User: The target is a DUF4364 domain-containing protein from Thermoplasmata, possibly just one domain of it: MVVNTRRCEIEIIREILSLATRGAKKTQILYKTNLSYTQLQEYLSFLLNSHSLEIEEAGNTRIYRTTSKGLETLKDINKILDDLQPRGSY
My starting binder is an antibody Fv: VH: DVQLQQSGAELVRPGASVKLSCKASGYTLTDYFMHWVKQTPVHGLEWIGAIDIDDGENAYSQKFKGKATKTADKSSSTAYMELRSLTSEDSAVYYCTIIAYFGSGKDYWGQGTLVTVSS VL: DIVMTQSPKSMSMSVGERVTLSCKASENIGNHLSWYQQKPEQSPKLLIYGASNRATGVPDRFTGSGSATDFTLTLSSVQAEDLADYYCGQDSGATITFGAGTKLELK

Structure prediction before any mutation:
Amino acid sequence: MVVNTRRCEIEIIREILSLATRGAKKTQILYKTNLSYTQLQEYLSFLLNSHSLEIEEAGNTRIYRTTSKGLETLKDINKILDDLQPRGSY
Amino acid sequence: DVQLQQSGAELVRPGASVKLSCKASGYTLTDYFMHWVKQTPVHGLEWIGAIDIDDGENAYSQKFKGKATKTADKSSSTAYMELRSLTSEDSAVYYCTIIAYFGSGKDYWGQGTLVTVSS
Amino acid sequence: DIVMTQSPKSMSMSVGERVTLSCKASENIGNHLSWYQQKPEQSPKLLIYGASNRATGVPDRFTGSGSATDFTLTLSSVQAEDLADYYCGQDSGATITFGAGTKLELK
């Protein structure tokens, strides 16, 4: 059990991109990833600047959505993490 | 530079409601949360919750759900917090704050609003 | 909620003494710990963030250390202007909690 082990950056990026594939509010991302407010700001800024996320404005609501580039990145991350898993540890 | 200006002290009766305000001025920040913190001599600093100033979405401490309602006016960079069904336990200084804005190593705190609930 | 336990509750010190304040978290918070100073009749002021990084304008006599559950704030040489309450706060997730504070008094 790795309950007390902090996630690495690539795992956090995977979580955000996965959550935002169907669109997510900033607070939904905050709650589901359990990031700090500072971490949330830093990761969202990074993913927006790298064009892996975009913001859709729907009235007064901002929706974060994983872009086509972001989906490719998510696939690559999932492949890397799956390849790094020891066989039989599942 | 950012300044957070809070509304003035309130003297209110038990059972009433009060609405506090916090205006950000100076430099316009984007994509931030405004946090609210209660301070009493007995409990020290207690986090009430946060609001995304841009879209009004809220995060709450479980303790303060139902007691505190947070709203925001994006165009005026003003956050509001309404405290309802006031009791003597609600007498406190209430701060607004922006914590660790984008890793800048700097936070911003309002000057505090004293709320006194007098029976 | 993550409980933050500060010790001591208060202490009296002379100018120039070395002071160490303790803050313990009820679960692993990584390095997501901040220290705040609050002087009488003032708002809290950030001293340390990320367990060990000094905030802007904070003198280098203030040092934060620790990780996971055990954290310390050290003043290498207490000055008269350091009379204040000191709080630790954790922000490892969407919920923020504070310690009860340590009052630093000068003799």
Where does it sit?

Reply: On the target's helical stretches around K26–Y31 and Y37–S45, nearby loops, and a strand carrying R62. HC and LC mark the binder's heavy and light chains, each numbered sequentially; unprefixed residues are the target's. All structures and outcomes here are computed, and none has been measured.

User: Does HC D31→N push affinity up or down?

Reply: Neither, by prediction, so the baseline, our best design so far, stays. In CDR-H1, aspartate forms salt bridges with K26 and R62, whereas asparagine hydrogen-bonds to K26. A neutral polar group seems sufficient here.

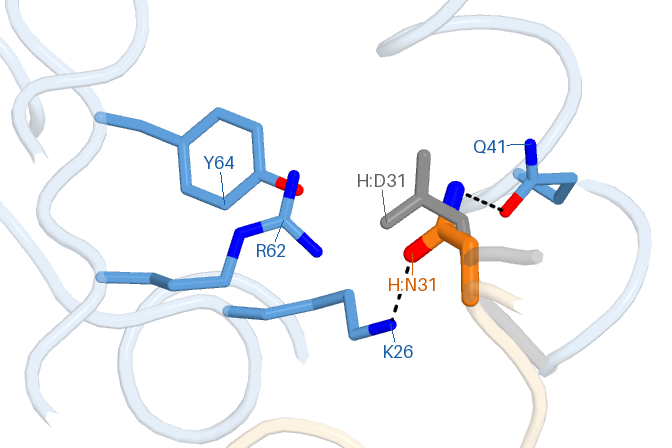
HC D31→N near K26 and R62, with the old side chain gray, the new one orange and target residues blue. In every panel, a dashed line is a polar contact in that particular model; the text follows the consensus of the predictions, so the two can differ.

User: Should HC E57→D be avoided?

Reply: No, it boosts predicted binding and becomes the baseline. This CDR-H2 residue keeps its K25 salt bridge and T27 packing, and adds hydrogen bonds to T27's side chain and backbone. The shorter acid probably places its carboxylate better. HC D31 also gains a backbone hydrogen bond to Q41.

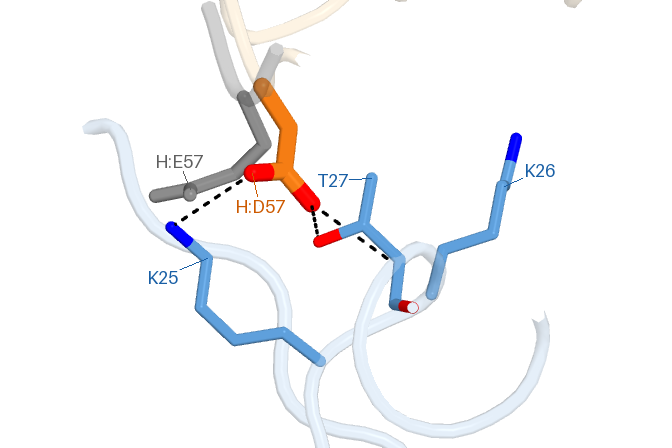
HC E57→D beside K25, K26 and T27.

User: Does HC F33→V improve complementarity?

Reply: No, predicted binding worsens sharply, with no reliable pose. The CDR-H1 phenylalanine lies against K26, T27 and Y37, a span that valine is probably too small to cover.

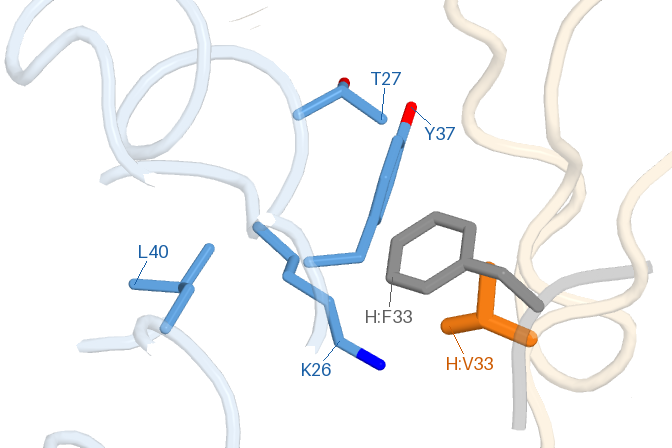
HC F33→V with K26, T27, Y37 and L40.

User: With HC D57→L and HC F102→T, would the complex be more or less stable?

Reply: Far less stable, as modelled, and the binder's placement becomes uncertain. Leucine cannot supply the polar bonds to K25 and T27, while threonine removes the CDR-H3 ring resting on Q41. Either swap could be responsible.

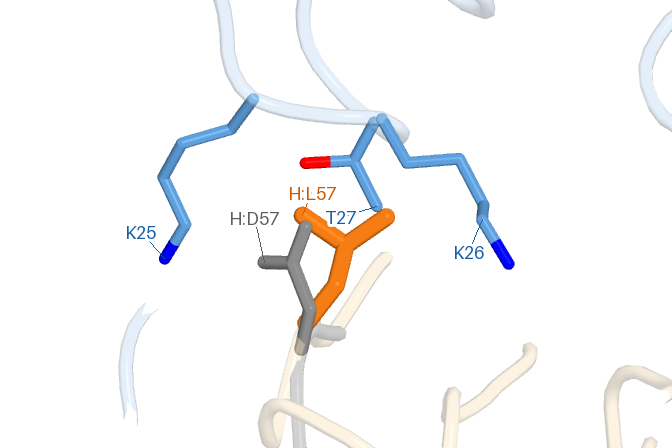
HC D57→L near K25 and T27, laid onto the earlier design's pose.

User: Assume LC G30→S is introduced. Is binding predicted to drop?

Reply: No, it is predicted to stay level, and the swap is not kept. Glycine in CDR-L1 only grazes R6. Serine packs against it, and HC D57 settles against K25, but these contacts apparently add little.

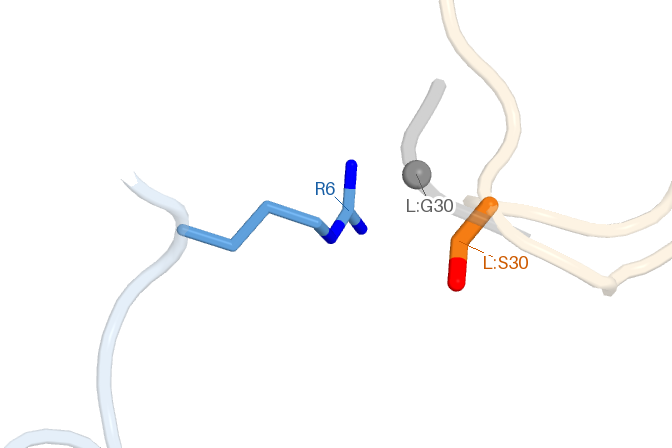
LC G30→S beside R6.

User: Would ordering HC D57→N give me a better binder?

Reply: No, a much worse one by prediction, lacking a dependable pose. Asparagine is about aspartate's size and can hydrogen-bond, but cannot form the K25 salt bridge. Since glutamate also holds a pose, the negative charge appears to be what matters.

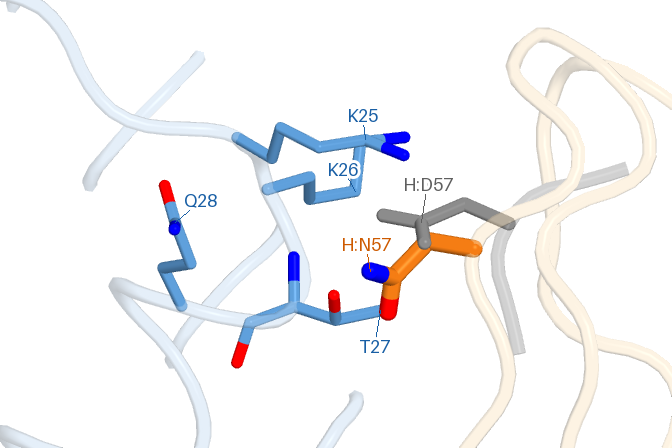
HC D57→N near K25, K26 and T27, laid onto the earlier design's pose.

User: Which way do LC D91→N and LC I96→P together move affinity?

Reply: Far down in the prediction, with no convincing complex. In CDR-L3, the aspartate only brushes S36, while the isoleucine packs against Y37. Proline might spoil that packing or bend the loop, though this trial cannot separate the swaps.

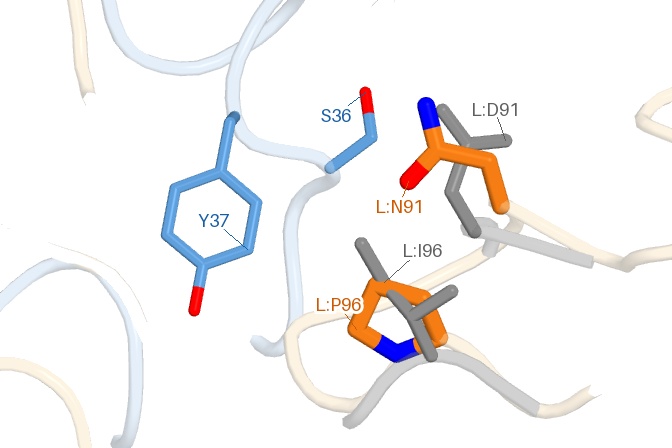
LC D91→N and LC I96→P near S36 and Y37.

User: Should I avoid combining HC H35→Y with HC G103→E?

Reply: Yes, predicted binding drops steeply and no clear pose emerges. The histidine rests on Y37, where tyrosine may be too bulky. The CDR-H3 glycine skims T38 and E42, so glutamate could meet a like charge. Both explanations remain possible.

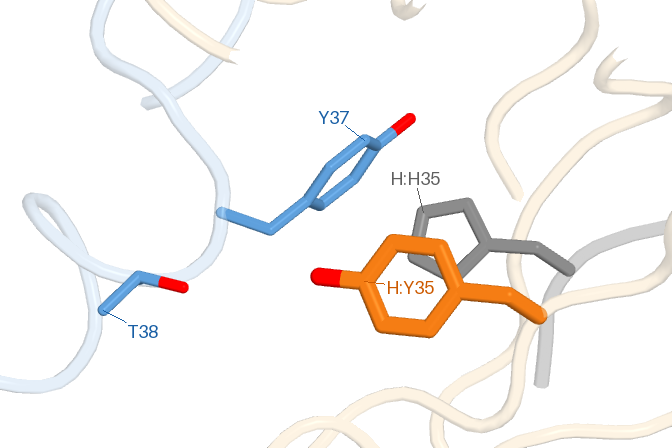
HC H35→Y beside Y37 and T38.

User: Does HC D52→I make the surfaces fit better?

Reply: No, predicted binding is about unchanged, so the baseline stands. This CDR-H2 position trades its K26 salt bridge for packing on the same lysine. HC D31 gains hydrogen bonds to K26 and Y64 but loses Q41, and HC A50 leaves Y37. Gains and losses seem to balance.

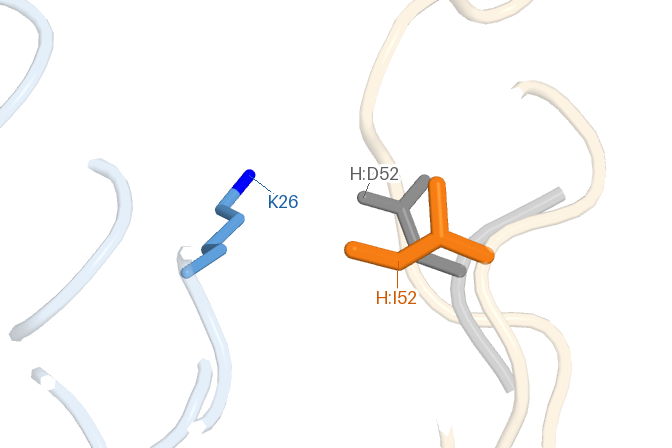
HC D52→I beside K26.

User: Would HC F102→Y leave the complex more or less stable?

Reply: About equally stable in the model, and it is not adopted. Phenylalanine packs on Q41; tyrosine packs on T38 instead, while HC Y32 takes up Q41. Either ring seems to suit this helix.

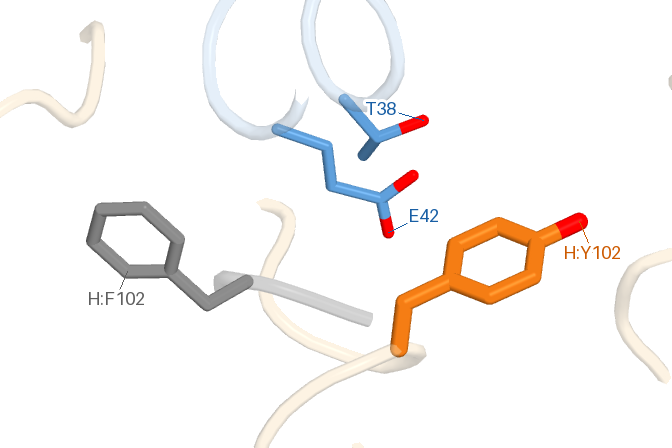
HC F102→Y near T38 and E42, with the old binder laid onto the new pose.

User: Suppose HC A50→Y goes in. Does predicted binding fall?

Reply: Yes, heavily, and the pose becomes unreliable. This CDR-H2 alanine sits against Y37, which HC H35 and LC I96 also contact. There is probably no room for another ring.

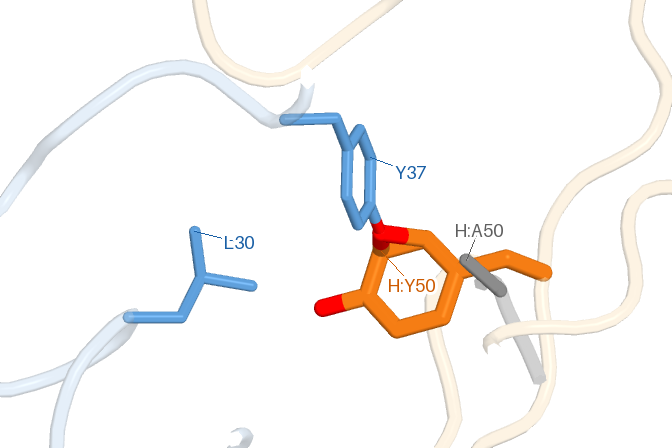
HC A50→Y near L30 and Y37.

User: Would I get a better binder by ordering HC F102→S with LC A94→D?

Reply: No, it is predicted to be far worse, with no trustworthy placement. Serine gives up the ring on Q41. The CDR-L3 alanine packs on L30 and Y31 and hydrogen-bonds to Y37 through its backbone, so aspartate would bring charge into a largely nonpolar spot. Neither swap can be singled out.

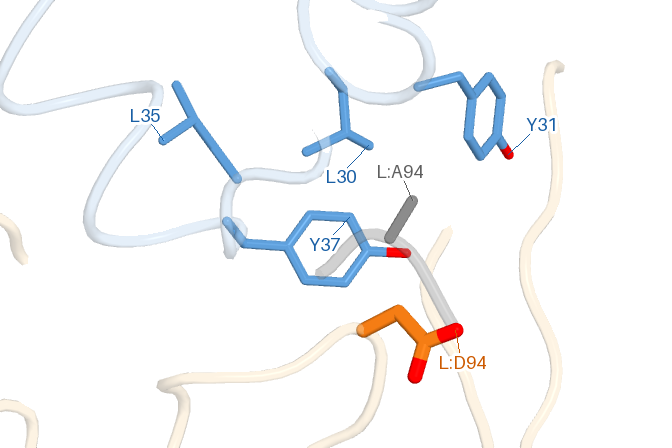
LC A94→D among L30, Y31, L35 and Y37.

User: What is your view of HC Y32→Q with HC G103→R: affinity up or down?

Reply: Up, as predicted, and both enter the baseline. Tyrosine in CDR-H1 hardly reaches Q41, whereas glutamine hydrogen-bonds to it. Position 103 shifts from grazing T38 and E42 to grazing Q41 and S45, and HC Y101 gains packing on T38. Arginine may suit the acidic neighborhood of E42, but the credit belongs to the pair.

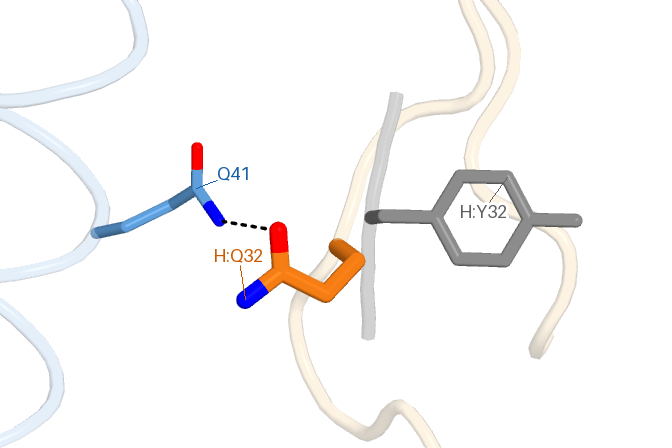
HC Y32→Q beside Q41.

User: Is HC Q32→Y together with LC A94→P something to avoid?

Reply: No, predicted binding rises, making this the baseline. Restoring tyrosine gives up the Q41 hydrogen bond, so that bond looks dispensable. Proline keeps alanine's L30 and Y31 packing and backbone bond to Y37, and adds packing on N34. Its ring may fill the space and steady the loop, although it is not tried alone. HC F33 also picks up L40, and HC K74 no longer sits near the like-charged R62.

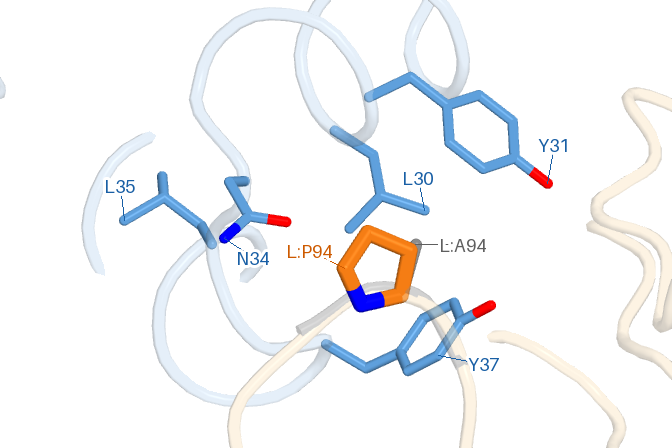
LC A94→P among L30, Y31, N34 and Y37.

User: Do HC Y101→T and LC G93→N improve complementarity?

Reply: No, predicted binding worsens, so neither is kept. Tyrosine packs on T38, while threonine only skims T38 and Q41. LC position 93 stays in faint contact with N34 through Y37 either way. HC F102 loses its packing on T38 and Q41, and HC R103 loses the E42 salt bridge it has in the baseline. This suggests a loosened CDR-H3, though either swap could contribute.

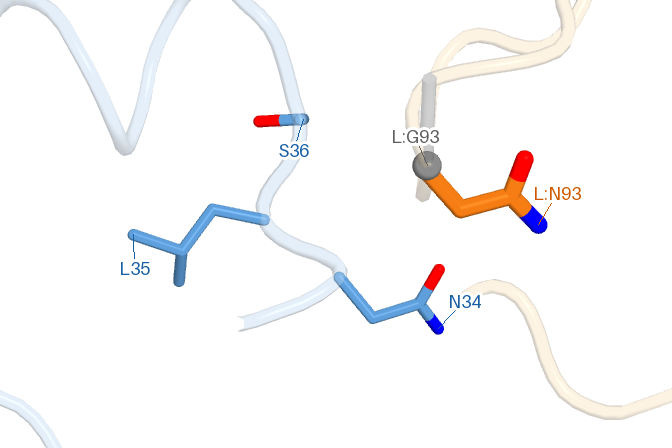
LC G93→N near N34, L35 and S36.

User: Which design comes out best overall?

Reply: The one carrying HC E57→D, HC G103→R and LC A94→P, with HC Y32 restored. It is predicted to bind far better than the start, with a confidently modelled interface.
Its sequence is: VH: DVQLQQSGAELVRPGASVKLSCKASGYTLTDYFMHWVKQTPVHGLEWIGAIDIDDGDNAYSQKFKGKATKTADKSSSTAYMELRSLTSEDSAVYYCTIIAYFRSGKDYWGQGTLVTVSS VL: DIVMTQSPKSMSMSVGERVTLSCKASENIGNHLSWYQQKPEQSPKLLIYGASNRATGVPDRFTGSGSATDFTLTLSSVQAEDLADYYCGQDSGPTITFGAGTKLELK

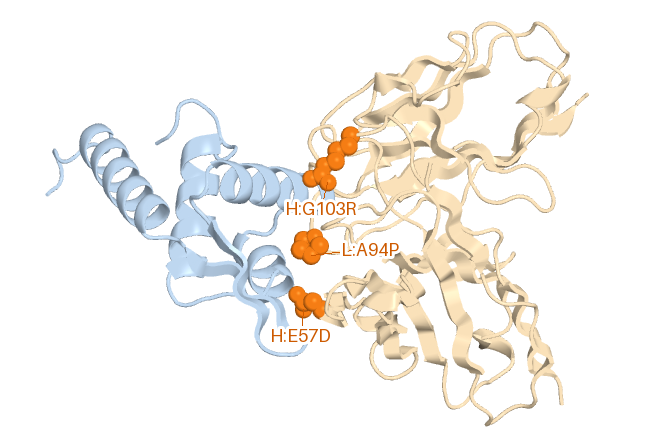
The whole final complex, with the target pale blue, the binder pale orange and side chains that differ from the start as orange spheres.

User: So what does this target want from a binder?

Reply: The predictions favor an acid at HC 57, preferably aspartate, to pair with K25 and hydrogen-bond to T27. They also favor a large ring at HC 33, where phenylalanine spans K26, T27, Y37 and L40, and a small residue at HC 50 against Y37. The best design further surrounds Y37 with HC H35, HC W47 and LC I96, and meets R62 with HC D54 and HC D55.

With less certainty, since the evidence comes mostly from paired swaps, they favor rings at HC 101 and 102 along the T38–E42 helix, arginine at HC 103 facing E42, and proline at LC 94 against L30, Y31 and N34. HC 31, HC 52 and LC 30 each tolerate the substitution tried, so not every salt bridge looks essential.

The predictions argue against neutralizing HC 57, shrinking HC 33 or crowding Y37 from HC 50. More tentatively, they discourage small replacements for the CDR-H3 rings and acids at HC 103 or LC 94.